The starting design was a nanobody (VHH) modelled against the type VII secretion system protein EssD-like domain-containing protein from Clostridium. It lay across a helical face of the target and the neighbouring strands, using all three CDRs and part of its framework.

Target sequence (possibly a single domain): MWCGTKKVSVAKSGIKVASELKNGKALTESEIIASSGIGNLKGTKGGAEAAEKVKYGEQYTKVNGKKALKSNVEYVTEEGYKYATDSSGRISTVEGSLDAGKAKRNAYAQRTVGKDNGRLNTDDGGHLIASIFKGSGELDNLVPMDATLNRGDWKTMESSWAKALDNGKTVDVKIEPIYSGTSQRPTSFKVKYKVDNGRWIKETFTN

Starting nanobody: EVQLVESGGGVVQPGGSLRLSCVASRIEEPSPLMAWYRQTPGNQRDWLATIELDGTTDYADSVKGRFTVSRDNAKNTVYLQMNSLRPEDTALYYCRDPIYNYWGQGTLVTVSS

This is the structural model for those sequences.
Amino acid sequence: MWCGTKKVSVAKSGIKVASELKNGKALTESEIIASSGIGNLKGTKGGAEAAEKVKYGEQYTKVNGKKALKSNVEYVTEEGYKYATDSSGRISTVEGSLDAGKAKRNAYAQRTVGKDNGRLNTDDGGHLIASIFKGSGELDNLVPMDATLNRGDWKTMESSWAKALDNGKTVDVKIEPIYSGTSQRPTSFKVKYKVDNGRWIKETFTN
Amino acid sequence: EVQLVESGGGVVQPGGSLRLSCVASRIEEPSPLMAWYRQTPGNQRDWLATIELDGTTDYADSVKGRFTVSRDNAKNTVYLQMNSLRPEDTALYYCRDPIYNYWGQGTLVTVSS
Repeated sequence: MWCGTKKVSVAKSGIKVASELKNGKALTESEIIASSGIGNLKGTKGGAEAAEKVKYGEQYTKVNGKKALKSNVEYVTEEGYKYATDSSGRISTVEGSLDAGKAKRNAYAQRTVGKDNGRLNTDDGGHLIASIFKGSGELDNLVPMDATLNRGDWKTMESSWAKALDNGKTVDVKIEPIYSGTSQRPTSFKVKYKVDNGRWIKETFTN
Repeated sequence: EVQLVESGGGVVQPGGSLRLSCVASRIEEPSPLMAWYRQTPGNQRDWLATIELDGTTDYADSVKGRFTVSRDNAKNTVYLQMNSLRPEDTALYYCRDPIYNYWGQGTLVTVSS
């Protein structure tokens, strides 16, 4: 039934880093961070900016007097979930190993995420990492999400992860909201997950 | 490898009923979560219902009150009872184990006069 699997391709035009070469070879982001001893690599990249690592709690800023996420940062929660933001201050990825638990919800944050910038009246404030996996209830883990998706197929996926954890299995996930223009509302989500040492399972959800 | 096989599809008049079955084989224990989906040509698969090992269920609004999911764990079988069928319920119906992303081949339901 898998019809949507695309050939993996090297994104030739997507890499704009005018890499500062070390011994004639381009460095990975990990190697650049390790060799420089700094968490900000702005001086060593020519195109794509490496995200600045910020202390958890410092991922926020204000835009027009309203709380927002900083652009081009990485933050890691106490639970080990690693997030990145894009140049528009939107969550571009989250990844981690799931752990069962419960985080507080924030009803105001859920009602207001993406308001006046792409949110539809019928959207939920959807968690990227569900609260049952200790996902934050704050802006740093919320996106506008189609309510039918959030309450249906997305919830089914989360339930499957919870059941795997209940049965003593591990679950690793990566979630990539995909955007158009400067909207805060994702057009789709690319998700992959792995149960124990199984293969990565990939899904794409239209939002 | 686990194999899911749906059956029970067919042609039925509006207002009629059908019961679909999904049998899992090549398994050692029942899956803790099973789901039903449907798909019309040119569209994405729509989630319909989930059922947990203990019988706990959840339904899409579009089918709530008309469809009932149940399971017989001794037979590794999940059922979808479909009542008050409408022409818009015409689709290919799939069962799924969402934990490991196993899908059946589907069974066709046609609701027409």

All structures and binding effects described here came from computation, not experiment. Residues are numbered sequentially along each chain, without an antibody numbering scheme.

In CDR1, Pro32 rested on target Lys163, and Leu33 on target Ser159 and Ser160. In CDR2, Thr50 touched target Thr156, while Glu52 and Asp58 formed salt bridges with target Lys163 and Lys155, respectively. Framework residues Tyr37, Gln44 and Trp47 hydrogen-bonded to target Asp153, Thr206 and Thr156. In CDR3, Arg96 paired with target Asp153 and Glu203, and Pro98, Ile99, Tyr100 and Asn101 lay against target Thr156, Ser160, Val195 and Ile201, in that order.

## Mutant 1: Pro98Arg

Pro98Arg ranked far lower than the starting design. The CDR3 proline had touched target Thr156 and made a backbone hydrogen bond to target Tyr193. With arginine, no reliable binding mode emerged, perhaps because the loop needed proline's compact, rigid ring.

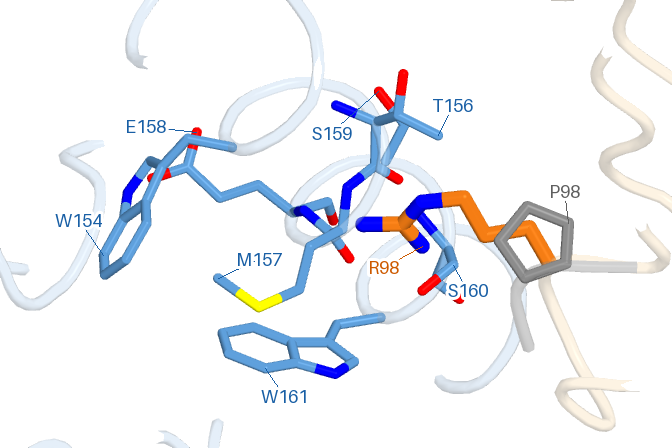
Pro98Arg laid onto the earlier pose near target Thr156 and Ser160, with the old side chain gray, the new one orange and target residues blue. These views use one predicted model apiece and draw its polar contacts as dashes; the text counts only contacts that most of the models share.

## Mutant 2: Ile99Val

Ile99Val, also in CDR3, was predicted to be strongly deleterious. Valine touched target Ser160 just as isoleucine had, so the contacts did not explain the drop. Being one carbon smaller, it may have filled the space less well.

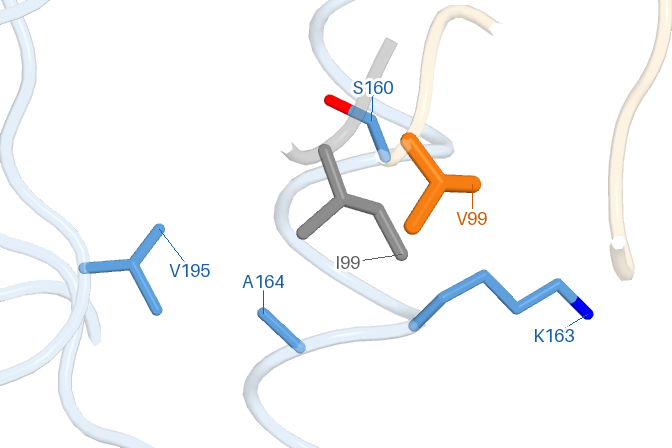
Ile99Val beside target Ser160, Lys163, Ala164 and Val195.

## Mutant 3: Asn101Ile

Asn101Ile gave a much poorer predicted binder than the start. The CDR3 asparagine had leaned on target Ile201, but the mutant could not be placed with confidence. A hydrophobic neighbour was evidently no guarantee that a branched hydrophobic side chain would fit.

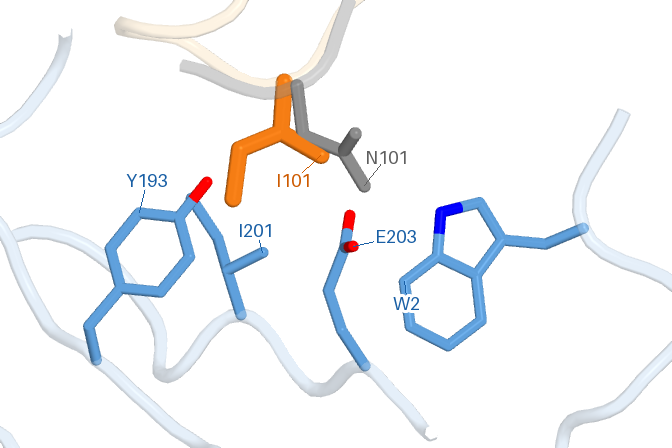
Asn101Ile superimposed on the earlier pose, with target Tyr193, Ile201 and Glu203.

## Mutant 4: Pro98Thr

Pro98Thr scored far below the start. Proline's contacts with target Thr156 and Tyr193 gave way to an uncertain placement of the nanobody. Since small, neutral threonine fared badly as well as arginine, the likelier cause was the loss of proline's restraint on the backbone.

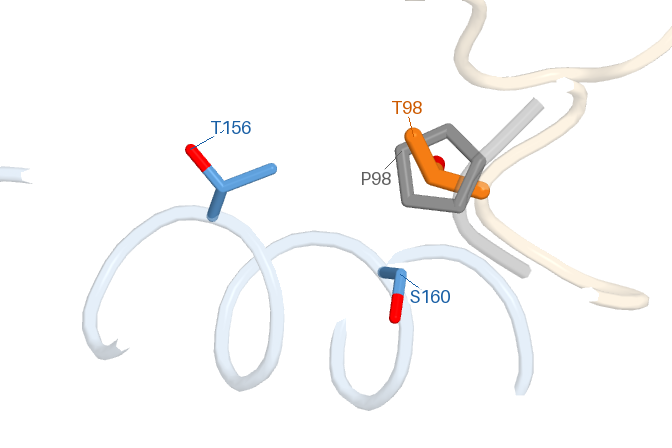
Pro98Thr next to target Thr156 and Ser160.

## Mutant 5: Asp58Asn

With Asp58Asn, the modelled interaction got much stronger, and this mutant became the running best. The CDR2 residue traded its salt bridge with target Lys155 for a hydrogen bond to the backbone of target Arg151. Elsewhere, binder Thr50 gained a hydrogen bond to target Thr156, and binder Arg96 lost its salt bridge to target Asp153.

Asparagine resembles aspartate in shape, but its amide can donate hydrogen bonds and costs less to remove from water. Either property may have outweighed the lost charge pairs.

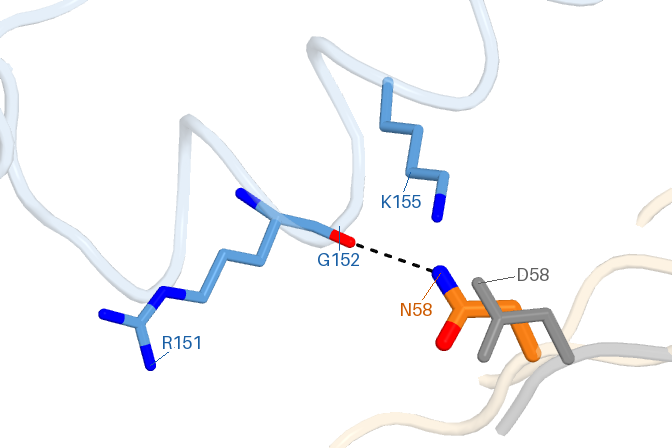
Asp58Asn with target Arg151, Gly152 and Lys155.

## Mutant 6: Leu33Tyr

Leu33Tyr, added to Asp58Asn, ranked far below the running best. In CDR1, tyrosine kept leucine's contacts with target Ser159 and Ser160 and also reached Thr156 and Lys163. Binder Arg96 regained target Asp153, and binder Ile99 made a backbone hydrogen bond to target Tyr193, but binder Thr50 lost its hydrogen bond to target Thr156. Despite the broader contact, the bulky ring may have crowded the helix.

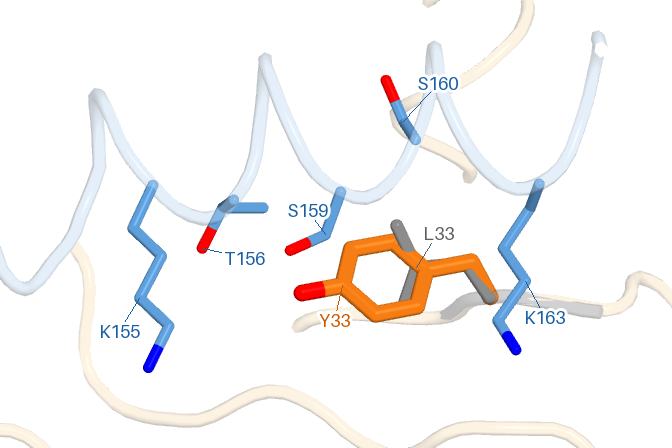
Leu33Tyr among target Thr156, Ser159, Ser160 and Lys163.

## Mutant 7: Ile99Met

Ile99Met was predicted to be beneficial, making Asp58Asn + Ile99Met the running best. Where isoleucine had met only target Ser160, methionine extended along the helix to Lys163 and Ala164 too. Binder Tyr100 also gained a backbone hydrogen bond to target Arg199. A longer, unbranched side chain probably suited the nonpolar surface offered by alanine's methyl group and lysine's hydrocarbon stem.

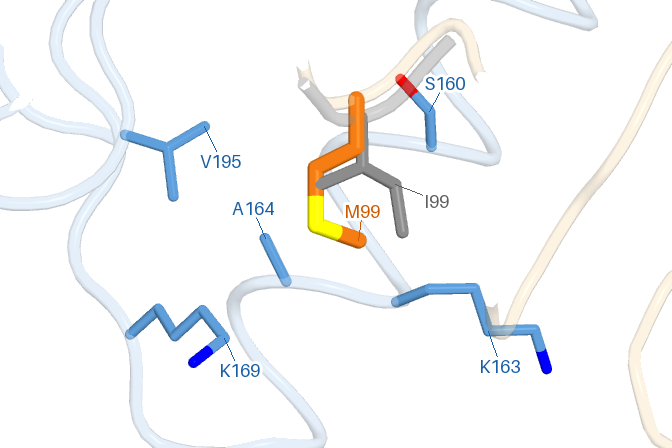
Ile99Met near target Ser160, Lys163 and Ala164.

## Mutant 8: Met99Val

Met99Val made the modelled interaction much weaker. Valine retained target Ser160 but fell short of Lys163 and Ala164, and a new contact between binder Pro98 and target Ser160 did not compensate. Valine had now fared poorly in two backgrounds, suggesting that reach mattered here.

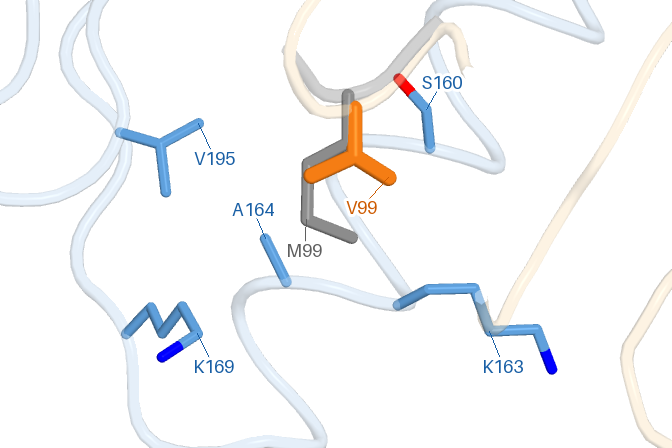
Met99Val with target Ser160, Lys163 and Ala164.

## Mutant 9: Leu33Asn

Leu33Asn scored far below the running best. Leucine's packing against target Ser159 became a hydrogen bond, and binder Glu52 bonded to the same serine. Salt bridges also appeared from binder Glu29 to target Lys169 and from binder Arg96 to target Asp153. Polar contacts must compete with water, which may be why they failed to replace a nonpolar one.

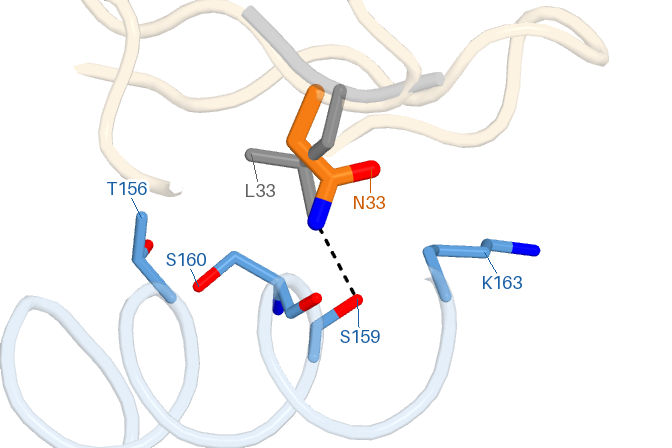
Leu33Asn beside target Thr156, Ser159, Ser160 and Lys163.

## Mutant 10: Tyr100Leu

Tyr100Leu produced a much poorer predicted binder. The CDR3 tyrosine had rested on target Val195, with a backbone hydrogen bond to target Arg199, whereas leucine only grazed target Ile201. Hydrophobicity alone seemed insufficient without tyrosine's length and flat ring.

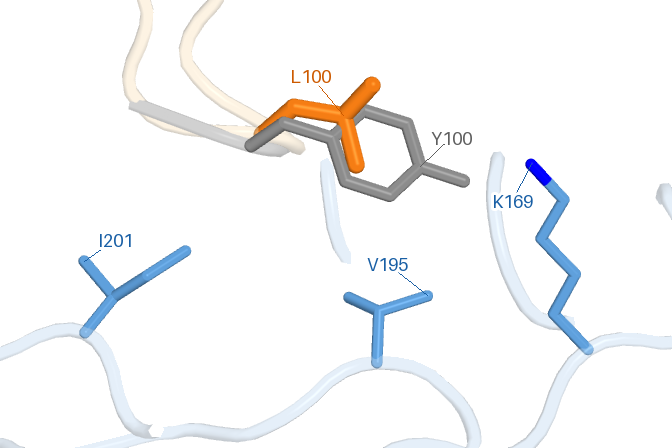
Tyr100Leu near target Lys169, Val195 and Ile201.

## Mutant 11: Pro32Trp

Pro32Trp was predicted to be roughly neutral and was not carried forward. Tryptophan preserved the CDR1 contact with target Lys163 and added Asn167, while binder Glu29 formed a salt bridge with target Lys169. The position apparently had room for a large ring but gained little from it.

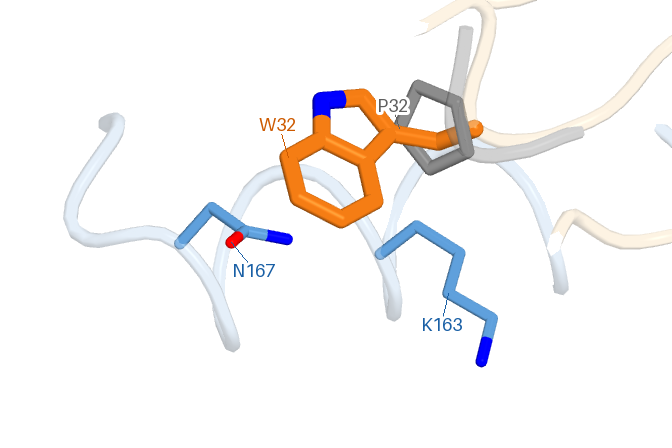
Pro32Trp alongside target Lys163 and Asn167.

## Mutant 12: Tyr100Lys

Tyr100Lys ranked far lower than the running best. Lysine gave up tyrosine's contacts with target Val195 and Arg199 and found no stable partner. Binder Pro98 also lost its backbone hydrogen bond to target Tyr193, hinting that a flexible, charged residue here unsettled the surrounding loop.

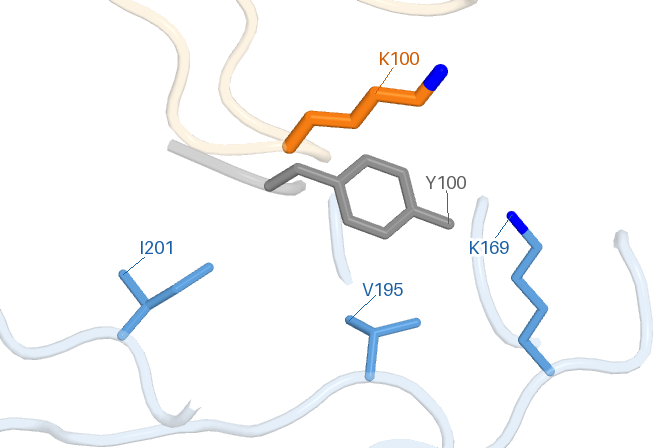
Tyr100Lys with target Lys169, Val195 and Ile201.

## Mutant 13: Leu33Met

Leu33Met weakened the modelled interaction, though less severely than tyrosine or asparagine had. Methionine touched target Thr156 and Ser160 in addition to leucine's partner, Ser159. Binder Arg96 regained target Asp153 and binder Pro98 met target Ser160, but binder Thr50 no longer packed against target Thr156. Staying nonpolar may have limited the damage, while the longer chain perhaps intruded on its neighbour.

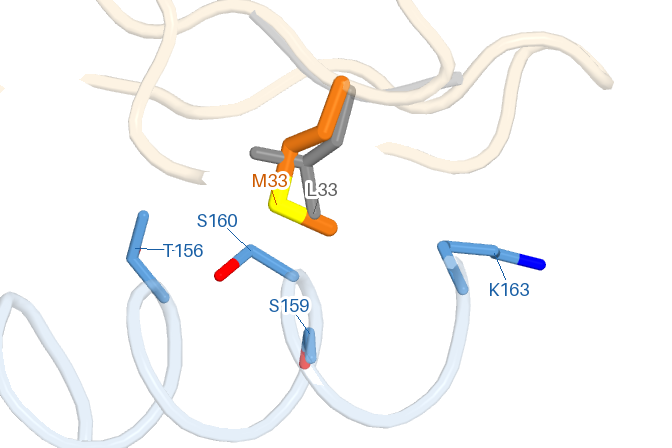
Leu33Met among target Thr156, Ser159, Ser160 and Lys163.

## Mutant 14: Arg96Lys

Arg96Lys scored about level with the running best, which kept its arginine. Lysine maintained the CDR3 salt bridge to target Glu203, although the nanobody shifted and its Met99 gained a backbone hydrogen bond to target Tyr193. Either positive side chain appeared able to serve this acidic partner.

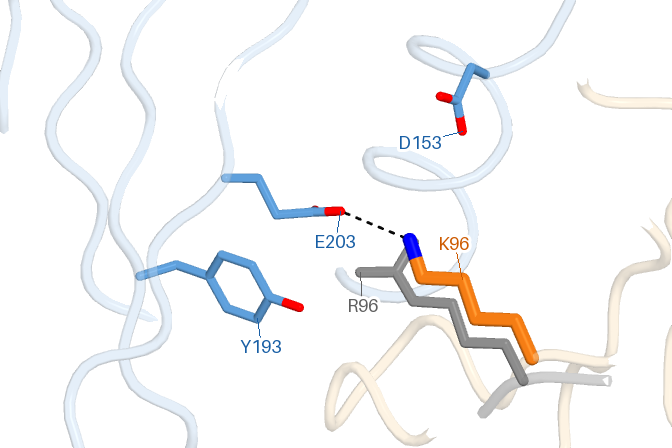
Arg96Lys near target Asp153, Tyr193 and Glu203.

## Mutant 15: Tyr100Ser

Tyr100Ser was predicted to be highly deleterious. Tyrosine's contacts with target Val195 and Arg199 disappeared, and serine made no lasting ones. Binder Met99 met target Val195 instead and left target Lys163, possibly drifting toward the vacated space. A hydroxyl on a short side chain seemed no substitute for the ring.

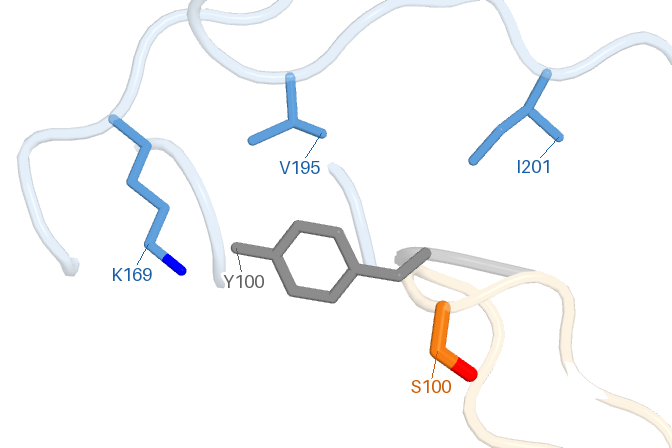
Tyr100Ser beside target Lys169, Val195 and Ile201.

## Mutant 16: Met99Arg

Met99Arg ranked far below the running best. Methionine had spanned target Ser160, Lys163 and Ala164, whereas arginine yielded no dependable model of the complex. Arginine had the length, but its charge was probably unwelcome near target Lys163 and Lys169.

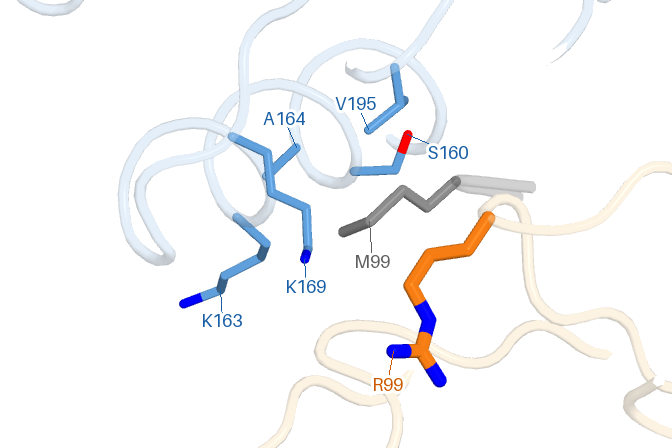
Met99Arg overlaid on the earlier pose, with target Ser160, Lys163, Ala164 and Lys169.

## The final design

The best design overall was Asp58Asn + Ile99Met. It ranked far higher than the start, and its interface was predicted with confidence.

Final nanobody: EVQLVESGGGVVQPGGSLRLSCVASRIEEPSPLMAWYRQTPGNQRDWLATIELDGTTNYADSVKGRFTVSRDNAKNTVYLQMNSLRPEDTALYYCRDPMYNYWGQGTLVTVSS

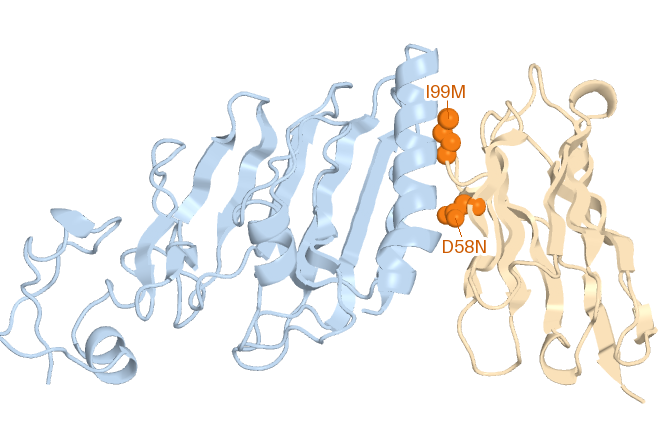
The whole final complex, with the target pale blue, the binder pale orange and the side chains from Asp58Asn + Ile99Met as orange spheres.

## What the predictions favored

In CDR3, the predictions favored a rigid proline at 98, a long, uncharged methionine at 99 against the target helix, tyrosine at 100 on target Val195, and asparagine over isoleucine at 101. Either arginine or lysine at 96 suited target Glu203. Elsewhere in the binder, they favored a medium-sized, nonpolar leucine at 33 and a neutral amide at 58 facing the backbone of target Arg151, while position 32 tolerated tryptophan. Binder Tyr37, Gln44, Trp47, Thr50 and Glu52 also contacted the target but were never varied.

The changes predicted to weaken binding were replacing Pro98 or Tyr100, placing isoleucine at 101, putting a short or positively charged residue at 99, and making 33 longer, bulkier or polar. Extra contacts alone were a poor guide, since several mutants gained them without ranking any higher.